Changes to a nanobody modelled against a bacteriocin immunity protein

Target, a bacteriocin immunity protein from an uncultured Clostridium sp.: MNKKEQCTMAKDIIHSLYNCFAETKNNDLDNAQKVLLKAYKKLDSSNISGLSLYIERIVKYLYWTTFNNKIHLTLQQEDLIRQLSDIGKRTGLNGAYSGFRNESQF

Starting binder, a 118-residue nanobody: QVQLQESGGGLVQPGGSLRLSCAASGSISDIYAMGWYRQVPGKERELVATIYSSGNTVFADSARGRFTISRGNAKNTVYLQMNNLKPEDTAVYYCWSDGRLFGAPTTWGQGTQVTVSS

Predicted structure:
Amino acid sequence: MNKKEQCTMAKDIIHSLYNCFAETKNNDLDNAQKVLLKAYKKLDSSNISGLSLYIERIVKYLYWTTFNNKIHLTLQQEDLIRQLSDIGKRTGLNGAYSGFRNESQF
Amino acid sequence: QVQLQESGGGLVQPGGSLRLSCAASGSISDIYAMGWYRQVPGKERELVATIYSSGNTVFADSARGRFTISRGNAKNTVYLQMNNLKPEDTAVYYCWSDGRLFGAPTTWGQGTQVTVSS
């Protein structure tokens, strides 16, 4: 999968994930929805160097924010996040989760 | 508003094939994605396959390699070809669509029963 295909696939999954989170109508997901929307717009309008790394940062933030807000992900939400993670896995990020805990960082 | 109508379900023997169809009507220009989820009684709906307006497709691991998803020429119908069916594929299959507007509610069909049994 080339970089352009990765970008398009990520945008599609992010769109579905946004709507999937919005349907839960849980205010604790507001920042996750903001991150997803910012990510979609950034992927749509920019030539992103380090696409796989950017995707992984989004995925790690989503797990962190849902964990910290004690949100049980539905199977649909989990599946979409896993698919997004699969797109980003080429970076081989094994590093510690850190530094990306606010929607403004995206 | 989008309405979805499934068809093609039924009873089939293990190893057999079925083709499900989902016809969309109404505000079809608002569709961003269409696809299929399935549900076994007492469990949550799980993804089977999705096709996006971009042409991108995604599959659940259980479906990969056995199922294909395609869009009809009119772009308002989606097909799920299910091959080498197994008893664990027995479920109600729901067509599903996602809207272009962020925050748009998901639309679901009423479901079609697929039963894989000898």

The site is mostly helical. The binder's Y32 in CDR1 and Y52, S54 and N56 in CDR2 gather around the target's D12. CDR3 runs along the target's H15, N19 and E23, and framework residues reach the target's L75, Q76 and R82. Numbering is sequential along each chain, not an antibody scheme, and every change is to the binder. All structures and outcomes here are a model's predictions, plausible but not measured.

The Y32N, Y52R, F102R mutant is one to drop, predicted to bind far worse than the start. It replaces the tyrosines lying against the target's D12 and the CDR3 phenylalanine packed against the target's H15, Y18, L37 and Y40. Losing so much aromatic surface may be the cause, but no reliable pose emerges to show it.

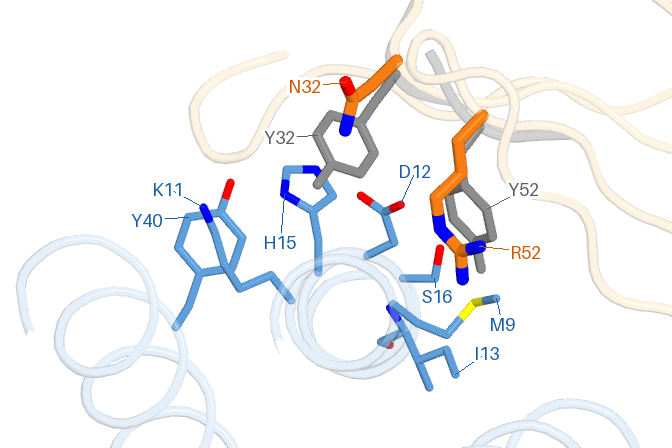
Y52R and Y32N, laid onto the earlier pose near the target's D12, H15 and S16, with old side chains gray, new ones orange and target residues blue. Only one of the repeated predictions is pictured each time, with dashes for its possible hydrogen bonds; a bond that most other predictions lack is treated as absent in the text.

P105R, in CDR3, seems not to matter for predicted binding. Proline only grazes the target's E23, and arginine does the same, forming no salt bridge despite its opposite charge. The starting design stays.

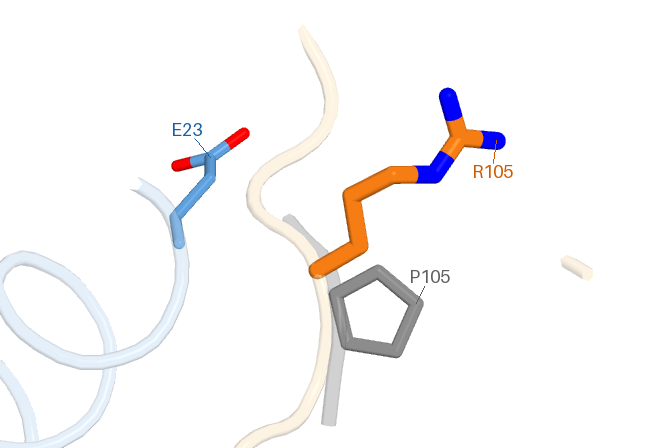
P105R beside the target's E23.

The N56G mutant is predicted to be a weaker binder than the best design so far. Asparagine packs against the target's M9 and hydrogen-bonds to D12, whereas glycine merely brushes M9. The binder's Y32 also trades its bond to D12 for one to S16, so N56 probably helps organize its neighbours.

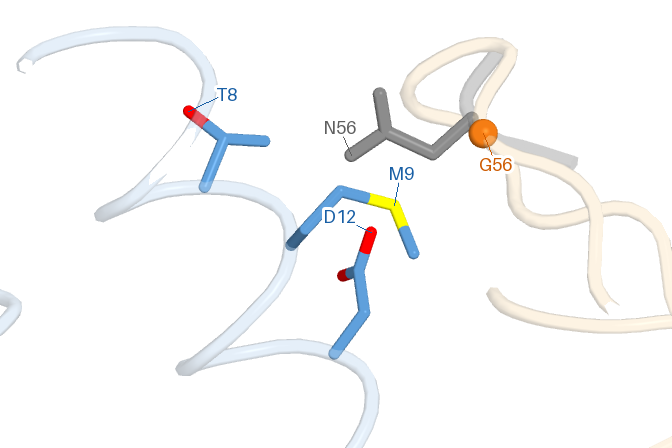
N56G near the target's T8, M9 and D12.

Introduced together, A104G and T106S produce a predicted gain in binding. CDR3 position 104 hardly meets the target's N19 either way, and serine keeps threonine's side-chain bond to the target's E23, though not its backbone bond. The gains lie elsewhere: Y32 bonds to the target's Y40, V58 packs against I13, and the F59 backbone bonds to Q83. A trimmer loop may let the binder settle better, though neither change can be credited alone. Both are carried forward.

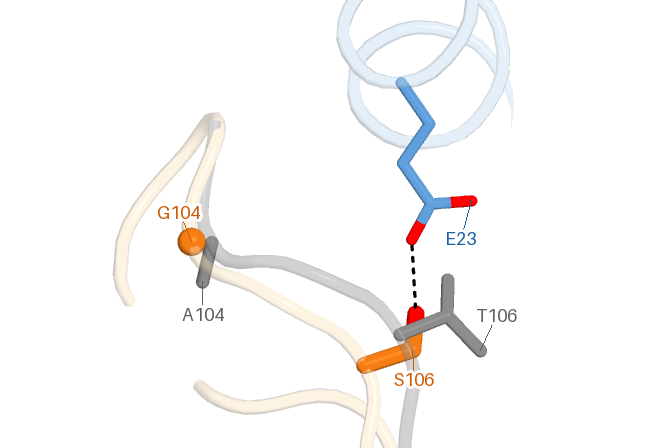
T106S and A104G, with the target's E23.

From what the model says, Y32K, S54F and N56F together likely diminish binding greatly. All the original side chains hydrogen-bond to the target's D12, which phenylalanine cannot do. The model finds no convincing placement, so whether lysine could pair with D12 stays open.

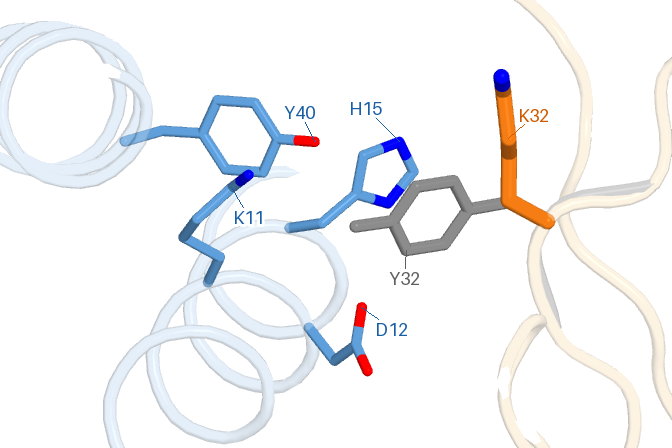
Y32K, laid onto the earlier pose, near the target's K11, D12, H15 and Y40.

With Y32G, the binder likely ranks below the best design so far. Tyrosine packs against the target's D12 and H15 and bonds to D12 and Y40, while glycine holds no lasting contact. The recently gained contacts with the target's I13 and Q83 also go, as does the salt bridge from the binder's D61 to R82. The ring appears to steady the wider interface.

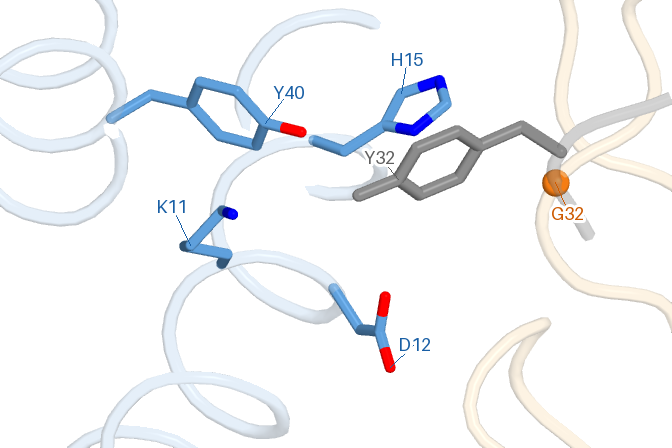
Y32G near the target's K11, D12, H15 and Y40.

The D98L, F102Q mutant is set aside, with much poorer predicted binding. Leucine at CDR3 position 98 lies against the target's H15, S16 and N19 but cannot make aspartate's hydrogen bond to N19. Glutamine at 102 still reaches the target's Y18 and L37 but loses H15 and Y40. Either swap, polar for nonpolar or the reverse, could be responsible.

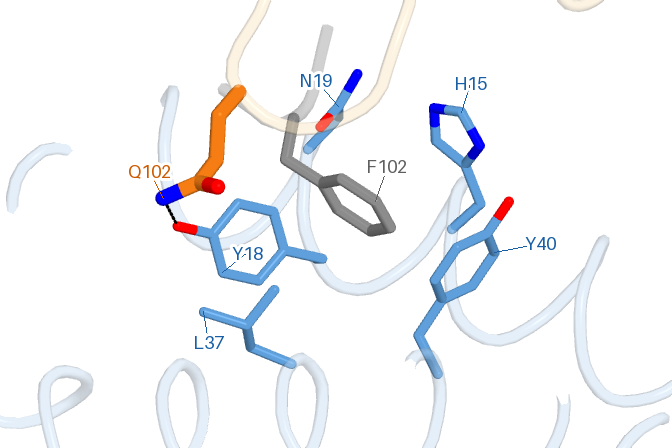
F102Q among the target's H15, Y18, N19, L37 and Y40.

S54N, F59M and L101F together seem to hurt predicted binding badly. Beforehand, S54 bonds to the target's D12, the F59 backbone bonds to Q83, and L101 in CDR3 only skims H15 and N19. The mutant has no dependable pose, so contacts cannot explain the loss.

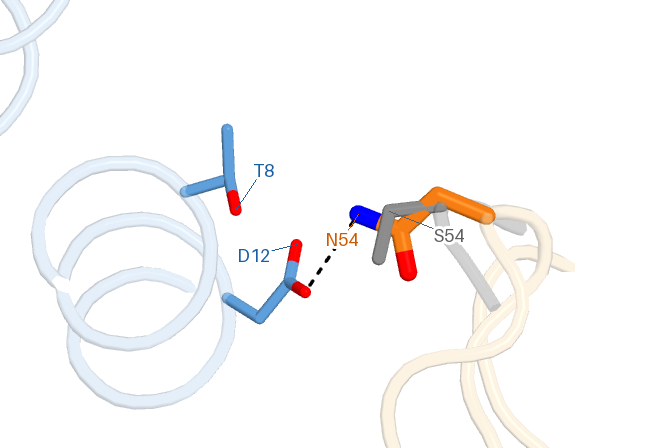
S54N near the target's T8 and D12.

The N56R, G99L, G103T mutant is expected to be a far weaker binder than the best design so far. Arginine keeps the packing against the target's M9 and forms a salt bridge with D12. In CDR3, however, the backbone bond at 99 moves from the target's H15 to N19, and threonine at 103 loses glycine's backbone bond to N19. V58 also leaves the target's I13 and Q83. An attractive charge pair does not rescue this combination.

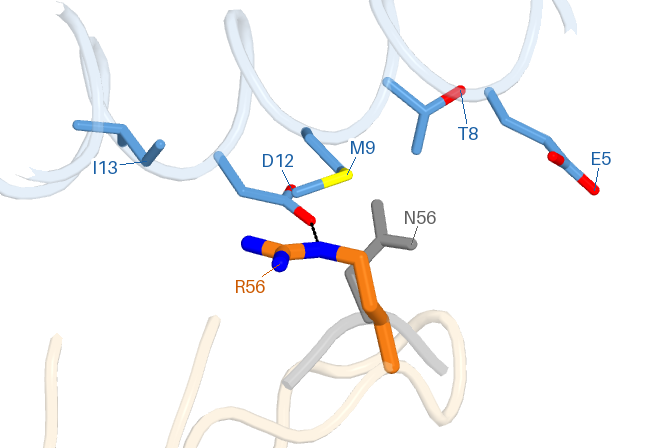
N56R near the target's E5, M9 and D12.

Introduced into the best design so far, R100N produces a loss in modelled binding. The arginine's backbone bonds to the target's H15, which asparagine scarcely reaches. The pose shifts, the framework's Y37 and E44 let go of the target's Q76 and L75, and D61 comes near the like-charged D79. A residue that binds through its backbone may still need its side chain to keep the loop in place.

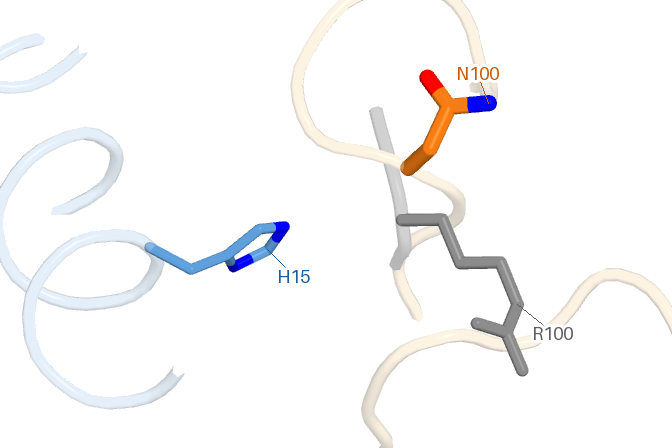
R100N beside the target's H15.

According to the model, N56K, R100H and L101H likely weaken binding severely. They alter residues that bond to the target's D12 and H15, along with a lightly engaged leucine. No trustworthy pose results, and the contributions cannot be separated.

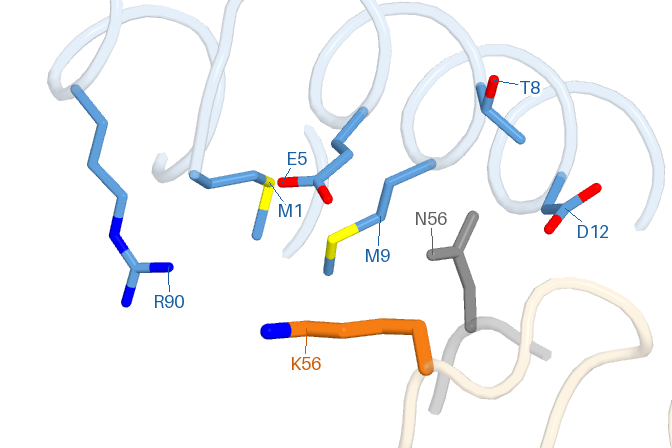
N56K near the target's E5, M9 and D12.

With N56Q, the binder likely ranks far below the best design so far. Glutamine offers the same amide one carbon further out, and it still packs against the target's M9 but misses D12. Contacts with the target's Y40, I13 and Q83 disappear elsewhere. Together with N56G, this suggests that the position needs asparagine's particular reach.

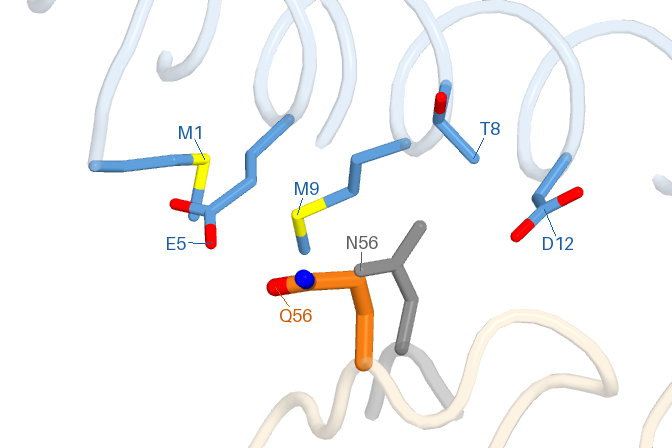
N56Q near the target's T8, M9 and D12.

The Y52N, G99M mutant is dropped, its computed binding far worse. Y52 lies against the target's D12 and bonds to S16, a span asparagine may be too short to cover, and G99 gives a backbone bond to H15. Without a credible pose, that explanation is tentative.

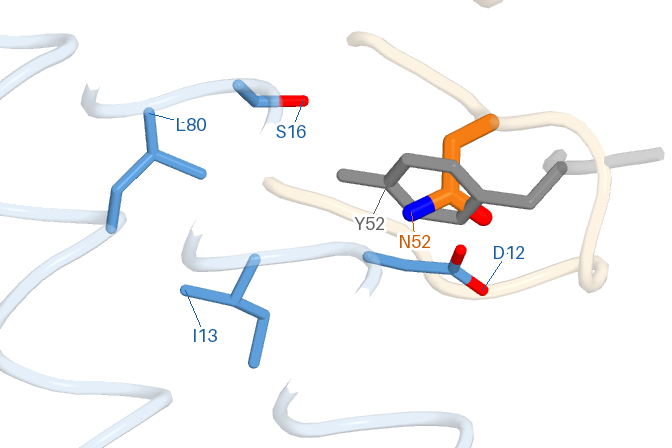
Y52N near the target's D12, I13, S16 and L80.

D98E seems to help predicted binding. Aspartate contacts only the target's N19, whereas glutamate bonds to H15, S16 and N19 and packs against H15 and S16. The extra carbon apparently brings the carboxylate within reach of more polar partners, with which the leucine tried earlier could not bond. This becomes the best design so far.

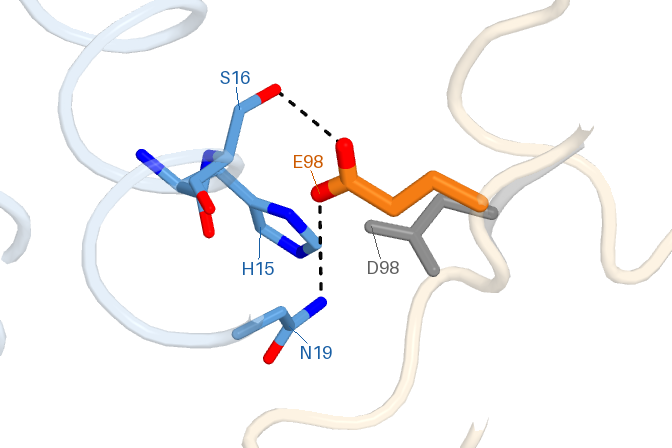
D98E with the target's H15, S16 and N19.

The S29F, V58I, G99P mutant is predicted to be a stronger binder than the best design so far. CDR1 position 29 makes no stable contact before or after, and isoleucine packs against the target's I13 and Q83 as valine does. G99 now only brushes the target's H15 and N19, but proline makes a backbone bond to N19. L101 gains one too, while E98 loses its bond there. Proline may stiffen the loop usefully, or isoleucine may fill its space better; neither is tested alone. All three changes are kept.

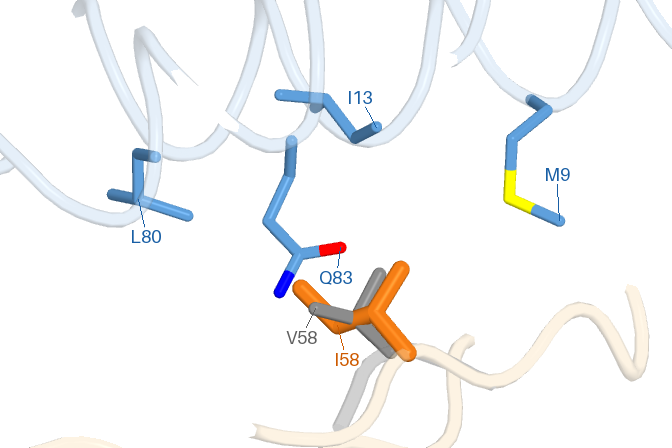
V58I near the target's M9, I13, L80 and Q83.

Added together, Y52N, I58V and F102Y produce a large predicted loss. They remove the ring beside the target's D12 and S16, undo the isoleucine, and put a hydroxyl on the ring that sits against the target's Y18, L37 and Y40. The pose is too uncertain to single out a cause.

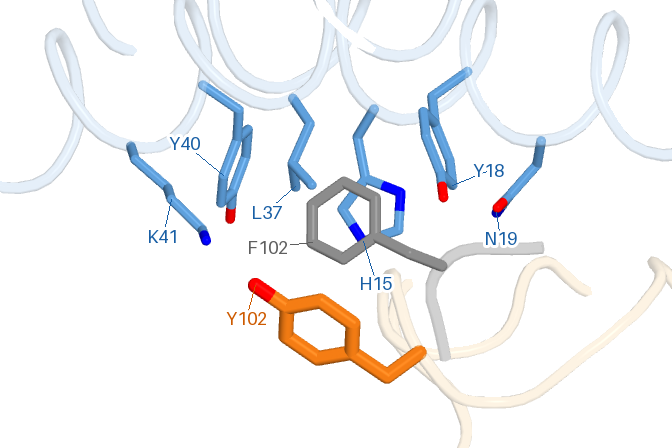
F102Y among the target's H15, Y18, L37, Y40 and K41.

From the model's view, N56F, F102I and S106V likely reduce binding sharply. Isoleucine retains phenylalanine's packing partners, but F56 only packs against the target's M9, without bonding to D12, and V106 gives up serine's bonds to E23. The backbone bonds from P99 and L101 to the target's N19 also vanish. Nonpolar side chains probably leave the two acidic residues poorly satisfied.

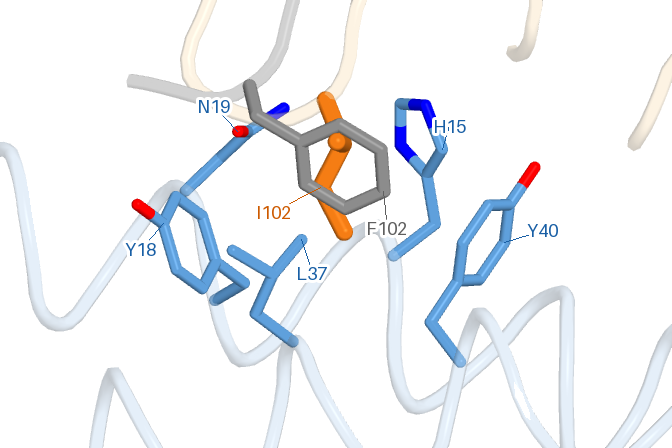
F102I among the target's H15, Y18, L37 and Y40.

With Y52R, S54E and F102Y, the binder likely ranks far below the best design so far. Glutamate puts a negative charge where serine bonds to the target's D12, which could repel it, and both aromatic positions are altered again. With no settled pose, this remains conjecture.

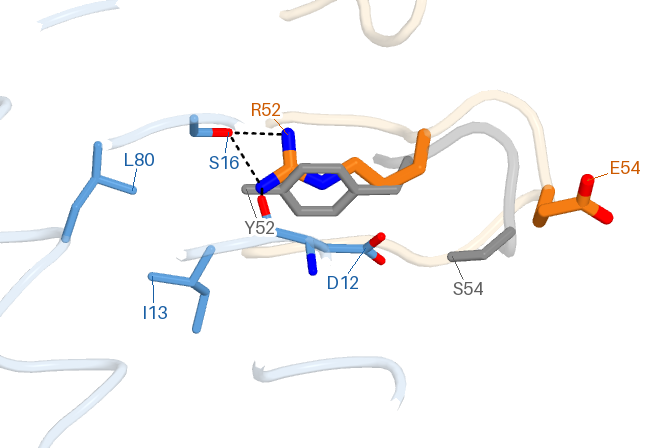
Y52R and S54E near the target's D12, I13, S16 and L80.

The S54P, F59M mutant is not kept, as it is predicted to bind worse. Methionine preserves the backbone bond to the target's Q83, while proline loses serine's bond to D12 and holds no other contact. The missing hydroxyl is the likelier cause, though it is not isolated.

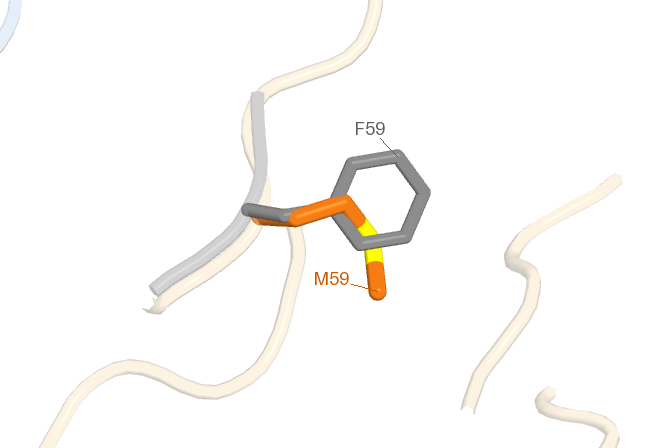
F59M, with no target residue close enough to be drawn.

The best design overall carries S29F, V58I, D98E, G99P, A104G and T106S. It has a confidently modelled interface and is predicted to bind far better than the start.

Final binder: QVQLQESGGGLVQPGGSLRLSCAASGSIFDIYAMGWYRQVPGKERELVATIYSSGNTIFADSARGRFTISRGNAKNTVYLQMNNLKPEDTAVYYCWSEPRLFGGPSTWGQGTQVTVSS

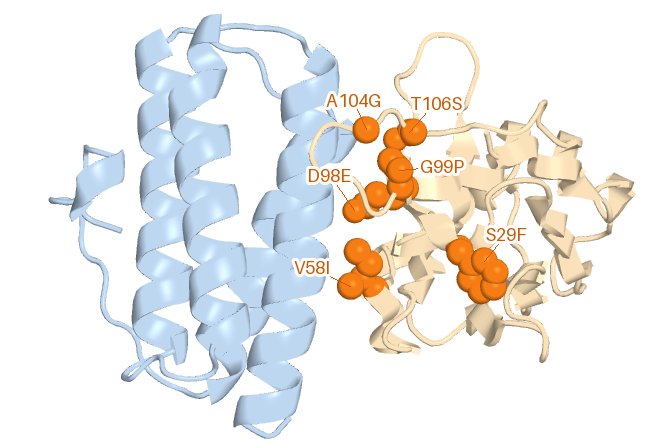
The final complex, with the target pale blue, the binder pale orange and side chains that differ from the start as orange spheres.

Against this target, the predictions favor surrounding D12 with the binder's tyrosines at 32 and 52 and short hydrogen-bond donors, serine at 54 and asparagine at 56. They favor glutamate at 98 for the target's H15 and S16, arginine at 100, and a CDR3 backbone that bonds to H15 and N19, here with proline at 99 and glycine at 103. On evidence from combined changes only, they also favor phenylalanine at 102 against the target's Y18, L37 and Y40, isoleucine at 58 against I13 and Q83, and a small hydroxyl side chain at 106 for E23. They disfavor stripping the aromatic rings, lengthening or removing the side chain at 56, and replacing the partners of the target's D12 and E23 with residues that cannot hydrogen-bond to them.